# Designing a nanobody against a DUF3253 domain

The nanobody covered a largely helical face of a DUF3253 domain-containing protein from Methylovirgula sp. 4M-Z18, where small hydrophobic patches lay among charged side chains and adjoining loops. All structures and binding effects described here were computed, and none was measured at the bench.

Target sequence: MDDILIAMCADVGAEKTIDPIAAAKAAGEARGGDELAWRSLLTEVRQTAVGLARQGKLVIYRKGKPADPDDFRGVYRIGLPRSE

Starting nanobody: QVQLAESGGGLVQAGGSLRLSCAASGRTSDIIPMGWFRQAPGKERDFVAGILTKSGITYYADSVKGRFTITRDNYKNTLYLQMDSLKPEDTAVYYCKGLTMDWEVEESYDVWGQGTLVTVSS

Here is the predicted structure of the unmutated complex.
């Protein structure tokens, strides 16, 4: 899971972000799942994104701004850390 | 709008090879990832292989590892599946899939091709 999130964020570049459904779909495919496997992966995507954000490897974004990985709710996106 | 079109299917003897192509048109810069699925008669549509379009990281179903190779030509916006050492159980309709992302407002959604039939005879 970690590798997929990092690779997707790198693929879109630091100026863009990915949504959790896109991440879950890619992870489901990488695990050999069918086209609906992503639905069960959304919680793991969130937990992985939080873990990576705590490590400073990725950033959770809400409404285009970095969010606290330990205290956020609702719609979020995932991206690379941006230089200041 | 993104459109996907598969080609290269056909009839081949067991042990033979085929190369499938998937041409992408429209807003293709937004497609990450891309991949191949297949559906055998009377079965569910199963994952075959996938690729992240810029990094080039690939994933394969266990049943095709070592026999199938997924590649992408970013200049031609074309996805390929090289299928070697084909077996009768590889007989299926093969579908190209892309995941298009709209990171501004909309969520991601799947785009599918119409499919191309591969028949492997013994």
């Amino acid at each position: 899971m970690d590798d997929i999130l990092i690779a997707m964020c790198a693929d879109v570049g630091a100026e863009k972000t990915i949504d959790p459904i896109a991440a879950a779909k890619a992870a489901g495919e990488a695990r050999g799942g069918d086209e609906l496997a992503w639905r069960s992966l959304l919680t793991e995507v969130r937990q992985t994104a939080v873990g990576l954000a705590r490590q400073g490897k990725l950033v959770i974004y809400r409404k285009g701004k970095p969010a606290d990985p330990d205290d956020f709710r609702g719609v979020y996106r995932i991206g690379l850390p941006r230089s200041e | 709008q993104v459109q996907l079109a598969e080609s290269g299917g056909g009839l081949v003897q067991a042990g033979g090879s085929l190369r499938l192509s998937c041409a992408a048109s429209g807003r293709t810069s937004d497609i990450i990832p891309m991949g191949w699925f297949r559906q055998a008669p009377g079965k569910e549509r199963d994952f075959v292989a996938g690729i992240l379009t810029k990094s080039g990281i690939t994933y394969y179903a266990d049943s095709v590892k070592g026999r199938f190779t997924i590649t992408r030509d970013n200049y031609k916006n074309t996805l390929y599946l090289q299928m070697d050492s084909l077996k009768p159980e590889d007989t299926a309709v093969y579908y190209c899939k892309g995941l298009t992302m709209d990171w501004e407002v909309e969520e991601s959604y799947d785009v599918w091709g119409q499919g191309t039939l591969v028949t492997v005879s013994s």

Numbering runs sequentially along each chain, without an antibody numbering scheme. At the outset, the binder's CDR2 lay against the target's Ala7, Met8 and Asp11, CDR3 spanned target residues from Lys16 to Glu29, and the framework met the target's Glu29 and Glu35. Each round changed the binder and was compared with the working design, the best one up to that point.

Round 1. Changing Leu99 to Tyr in CDR3 was predicted to be beneficial. Leucine had packed only on the target's Ala22, whereas tyrosine also lay against Asp19, Ile21 and Lys25 and hydrogen-bonded to Asp19. A broad ring tipped with a hydroxyl seemed to suit this partly polar patch, and the variant became the working design.

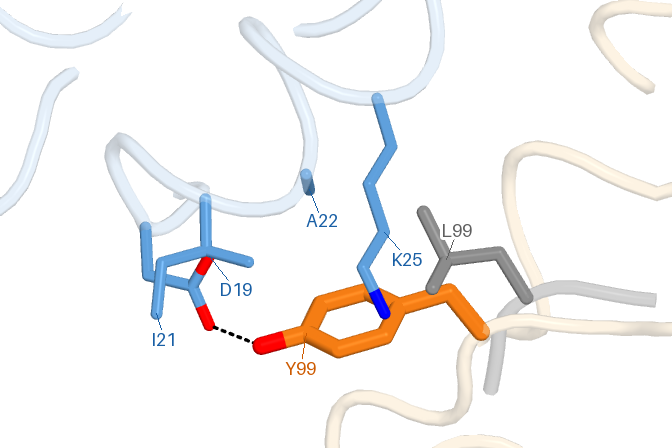
Leu99 to Tyr beside the target's Asp19, Ile21, Ala22 and Lys25, with the old side chain gray, the new one orange and target residues blue. The close-ups each come from a single predicted structure, whose polar contacts are dashed; the text goes by what most predictions agree on, which may be fewer bonds.

Round 2. Thr100 to Val, Met101 to Leu and Val105 to Gly, all in CDR3, together ranked higher and were kept. Positions 100 and 105 had no steady target contact before or after, while Leu101 retained methionine's packing on the target's Ile18 but lost Ala22. The binder's Asp102 gained a salt bridge to the target's Arg77, so the loop may have settled more favorably.

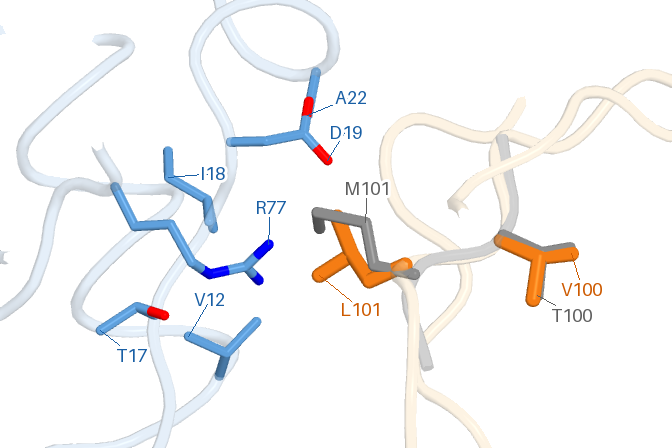
Met101 to Leu and Thr100 to Val near the target's Ile18, Ala22 and Arg77.

Round 3. Reverting Tyr99 to Leu underperformed in silico. Leucine still reached the target's Ala22 and Lys25 but gave up Ile21 and the hydrogen bond to Asp19, which probably accounted for the drop. Tyrosine stayed.

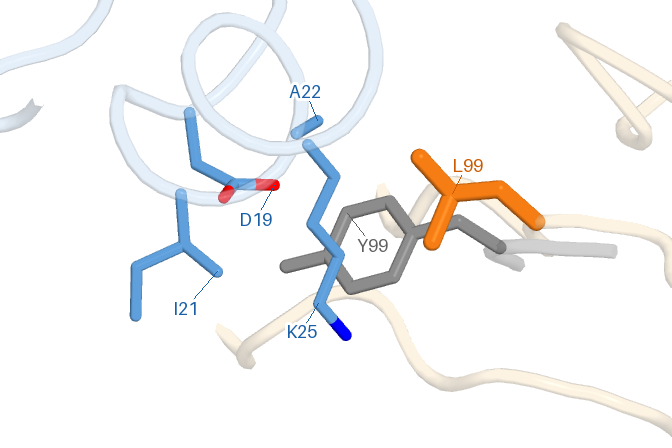
Tyr99 to Leu beside the target's Asp19, Ile21, Ala22 and Lys25.

Round 4. Leu52 to Pro, Tyr59 to Phe and Tyr99 to Glu ranked far lower, yielding no reliable complex. The old residues had packed, respectively, on the target's Met8, on Glu29 and Ala30, and on the Asp19 patch. Glutamate might have been repelled by Asp19, or proline might have distorted CDR2.

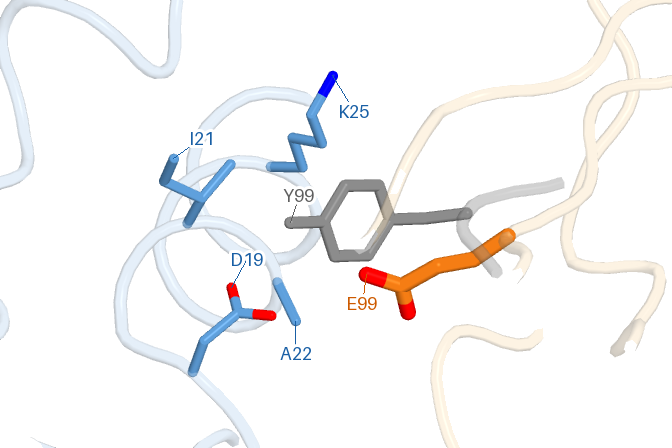
Tyr99 to Glu, laid onto the earlier pose, near the target's Asp19, Ile21, Ala22 and Lys25.

Round 5. With Pro33 to Thr, Thr53 to Pro and Lys54 to Arg, the variant outperformed the working design in silico and replaced it. In CDR1, Thr33 lost proline's packing on the target's Ala22, Lys25 and Ala26, while position 53 still only grazed Asp11. Arg54 kept lysine's contacts with Asp11 and added hydrogen bonds to the target backbone at Asp11 and Val12. Arginine's several donors plausibly suited these carbonyls at the helix end, although its contribution was not isolated.

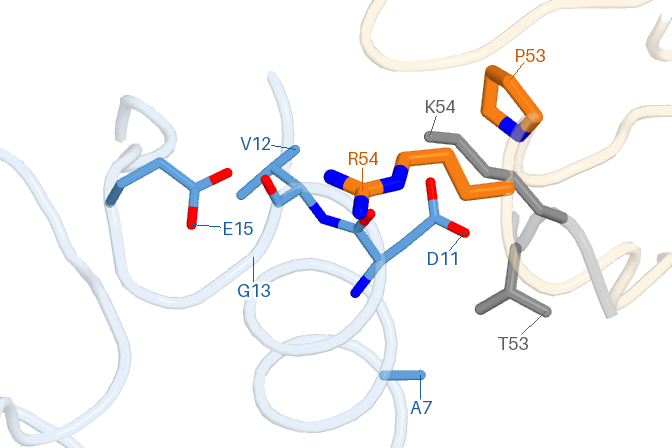
Lys54 to Arg and Thr53 to Pro near the target's Asp11, Val12 and Gly13.

Round 6. Leu52 to Met, Ser55 to Thr and Lys97 to Arg were predicted to be neutral as a set and were not adopted. Each preserved its role: Met52 covered the target's Ala7, Met8 and Asp11, Thr55 hydrogen-bonded to Asp11 with some added packing, and Arg97 maintained the salt bridge to Glu29.

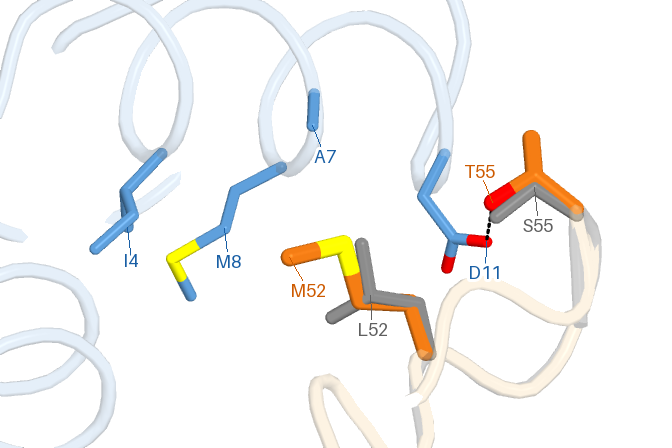
Leu52 to Met and Ser55 to Thr beside the target's Ala7, Met8 and Asp11.

Round 7. Pro53 to Ile, Tyr59 to Asp and Tyr99 to Leu were expected to reduce affinity sharply. Position 53 remained peripheral, but Asp59 lost tyrosine's hydrogen bond to the target's Glu29, and Leu99 lost the one to Asp19. Placing a carboxylate near Glu29 may have compounded those losses, and the set was dropped.

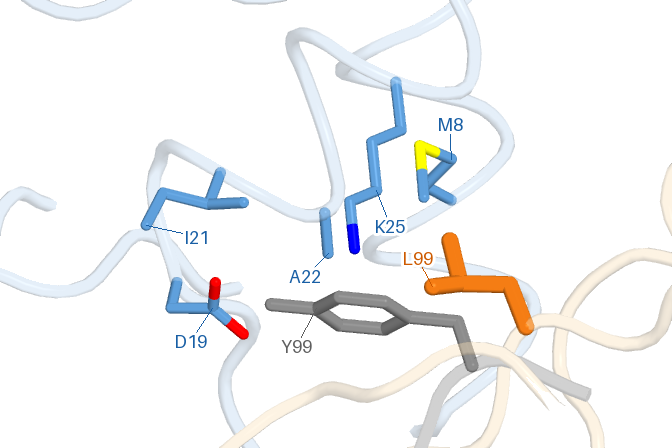
Tyr99 to Leu near the target's Asp19, Ile21, Ala22 and Lys25.

Round 8. Pro53 to Arg, Ser55 to Tyr and Tyr99 to Lys underperformed badly in silico, leaving the binder's placement uncertain. Ser55 had hydrogen-bonded closely to the target's Asp11, where a large ring might not fit. Lysine at 99 could in principle have paired with the target's Asp19, but would also have neighbored Lys25.

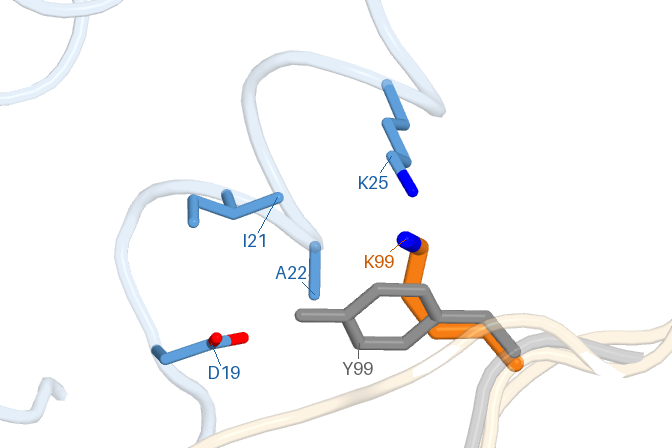
Tyr99 to Lys, superimposed on the earlier pose, near the target's Asp19, Ile21, Ala22 and Lys25.

Round 9. Arg54 to Lys, Leu101 to Ile and Asp110 to Gly were predicted to be strongly deleterious. No dependable arrangement emerged. Leu101 had packed on the target's Ile18 and Arg77, and Asp110 had formed a salt bridge with Lys25. Since earlier designs had accommodated Lys54, suspicion fell more on the CDR3 changes, particularly the lost charge.

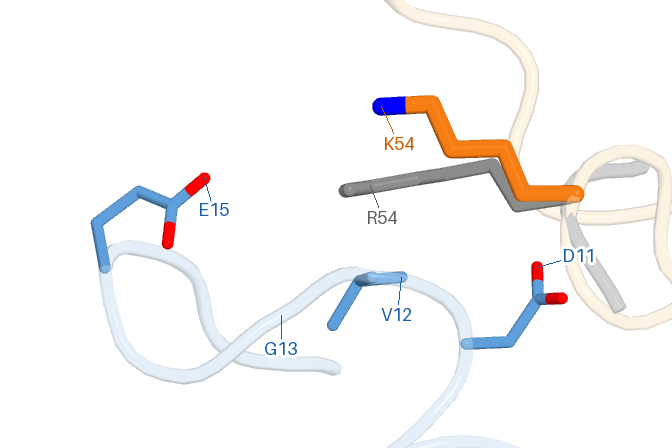
Arg54 to Lys, placed on the earlier pose, beside the target's Asp11, Val12 and Gly13.

Round 10. The combination of Arg54 to Thr, Ser108 to Leu and Asp110 to Thr ranked much lower and could not be docked with confidence. Threonine was probably too short to reproduce arginine's bonds to the target backbone. Leucine lacked the hydroxyl that had engaged the target's Asp19, and Thr110 offered no charge for Lys25.

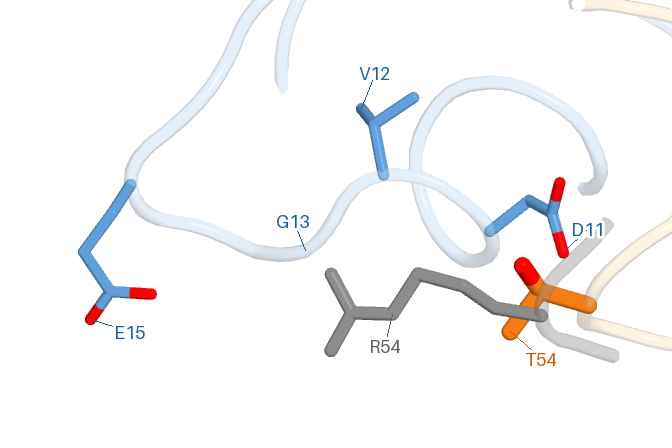
Arg54 to Thr near the target's Asp11, Val12 and Gly13.

Round 11. Ile32 to Leu, Arg54 to Thr and Asp110 to Ser brought a large fall in expected affinity, with no trustworthy complex. Ile32 had rested on the target's Val12, and its replacement was conservative. The losses of arginine and aspartate, shared with the previous round, seemed likelier causes.

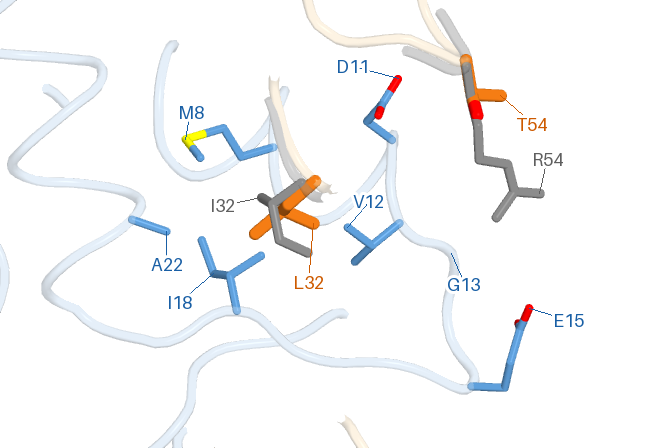
Ile32 to Leu and Arg54 to Thr, laid onto the earlier pose, near the target's Met8, Asp11 and Val12.

Round 12. On its own, Glu106 to Gln in CDR3 ranked lower and was set aside. Either residue only brushed the target's Arg77, but binder Leu101 lost its packing there and Leu52 lost Asp11. Weaker attraction to Arg77 was possible, though the contacts offered no clear explanation.

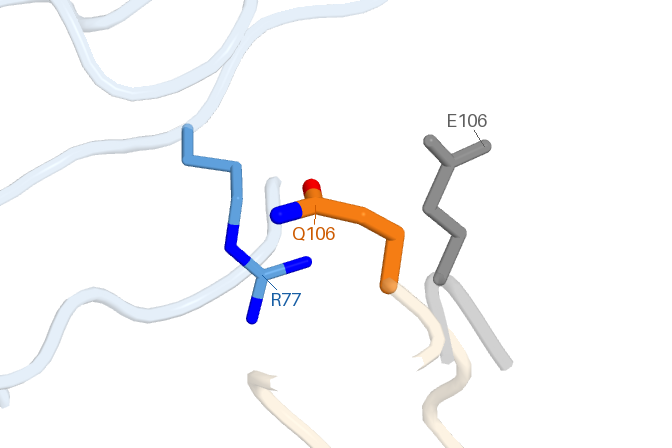
Glu106 to Gln beside the target's Arg77.

Round 13. Ile57 to Leu, Tyr99 to Asn and Asp110 to Gln were expected to reduce affinity greatly, and no convincing binding geometry was found. Ile57 had scarcely reached the target's Ala7. The other changes removed both the ring and the charge that had met the target's Lys25, perhaps loosening CDR3.

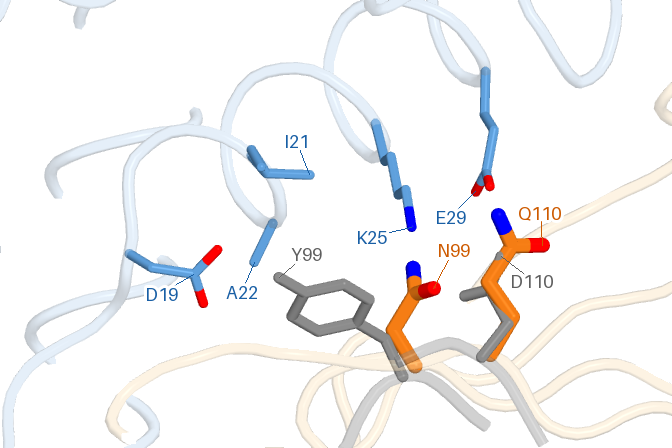
Tyr99 to Asn and Asp110 to Gln near the target's Asp19, Ala22, Lys25 and Glu29.

Round 14. Gly56 to Arg, Tyr99 to Leu and Leu101 to Met were together expected to enhance affinity and were carried forward. Local contacts did not explain this: Arg56 had no steady partner where glycine had grazed the target's Asp11, Leu99 kept only Ala22, and Met101 only Ile18. Framework Glu44 newly packed on the target's Asp34 and Leu36, albeit near the like-charged Glu35. A shifted fit, or arginine's attraction to this acidic face, may have outweighed the loss of tyrosine.

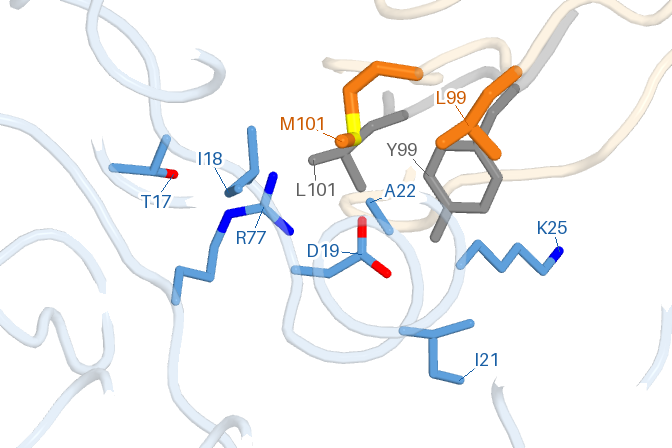
Tyr99 to Leu and Leu101 to Met near the target's Ile18, Asp19, Ala22 and Arg77.

Round 15. Asp30 to Asn, Met101 to Leu and Glu106 to Gln outperformed the working design in silico and were adopted. Position 30 stayed clear of the target, and Leu101 traded packing on the target's Ile18 for glancing contacts. Position 106 now bonded to the target's Arg77 through its backbone, which either side chain allowed, so the charge may have mattered less than in round 12. The binder's Glu104 gained packing on Lys16 and hydrogen bonds to Thr17 as binder Trp103 withdrew, suggesting a rearranged CDR3.

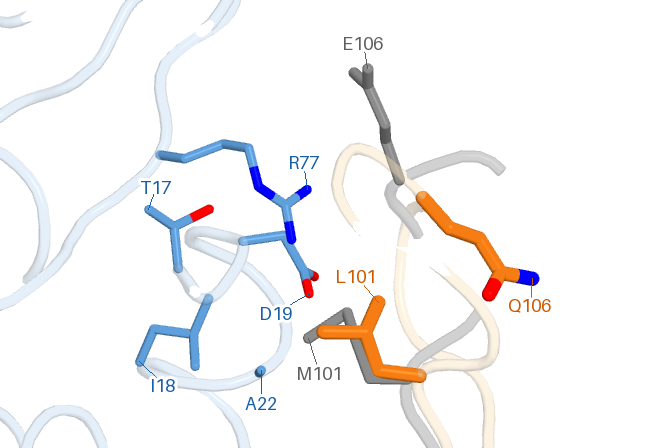
Met101 to Leu and Glu106 to Gln near the target's Thr17, Ile18, Asp19 and Arg77.

Round 16. For Leu52 to Phe, Pro53 to Ala and Leu99 to His, the prediction was strongly deleterious, with no credible complex. The leucines had packed on the target's Ala7, Met8 and Asp11 and on Ala22, respectively, while Pro53 had hardly met Asp11. Phenylalanine may have crowded the helix, but size alone could not explain a problem at 99, where tyrosine had fitted.

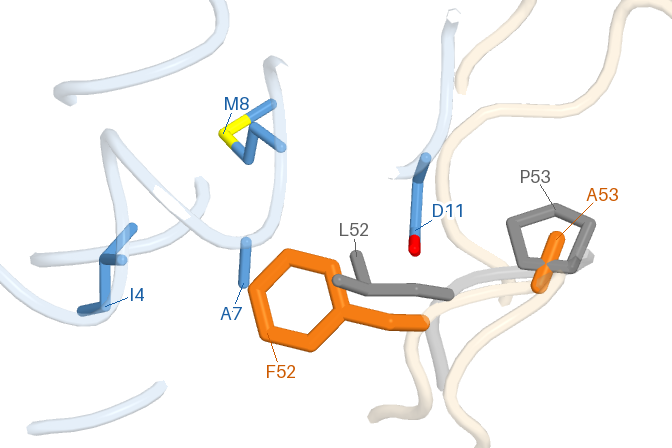
Leu52 to Phe and Pro53 to Ala beside the target's Ile4, Ala7, Met8 and Asp11.

The design from round 15 was the best overall, ranking far above the start with a confidently predicted interface.

Its sequence: QVQLAESGGGLVQAGGSLRLSCAASGRTSNIITMGWFRQAPGKERDFVAGILPRSRITYYADSVKGRFTITRDNYKNTLYLQMDSLKPEDTAVYYCKGLVLDWEGQESYDVWGQGTLVTVSS

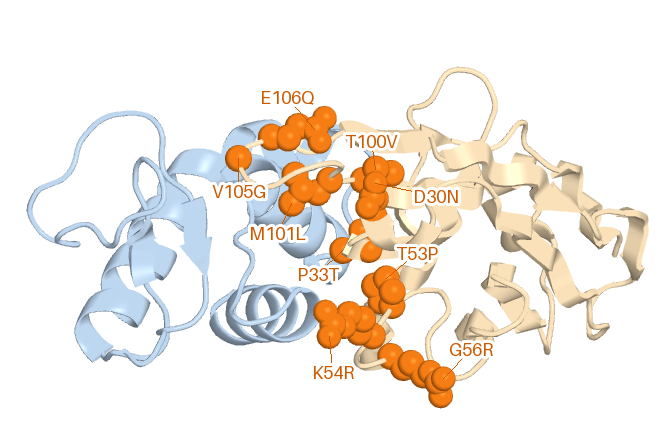
The final complex, with the target pale blue, the binder pale orange and side chains that differ from the start as orange spheres.

Against this target, the predictions favored a binder gripping the region around Asp11 with CDR2: a flexible hydrophobic residue at 52, arginine at 54 and a small hydroxyl at 55, with Ile32 on the target's Val12. The target's Glu29 was best met by Tyr59 and a positive charge at 97, its Lys25 by Asp110, and its Asp19 by Ser108. Binder position 99 needed to cover Ala22; tyrosine was favored in direct comparisons, although leucine served in the best design. At the edges, binder Glu104 and the adjoining backbone engaged the target's Thr17 and Arg77, while framework Phe37, Arg45 and Trp112 held Glu35.

The predictions argued against removing Asp110, shortening Arg54, putting proline at 52, rings at 52 or 55 or an acid at 59, and placing Glu, Lys, Asn or His at 99. Each of those changes came with others, so these cautions apply most firmly to the combinations tried.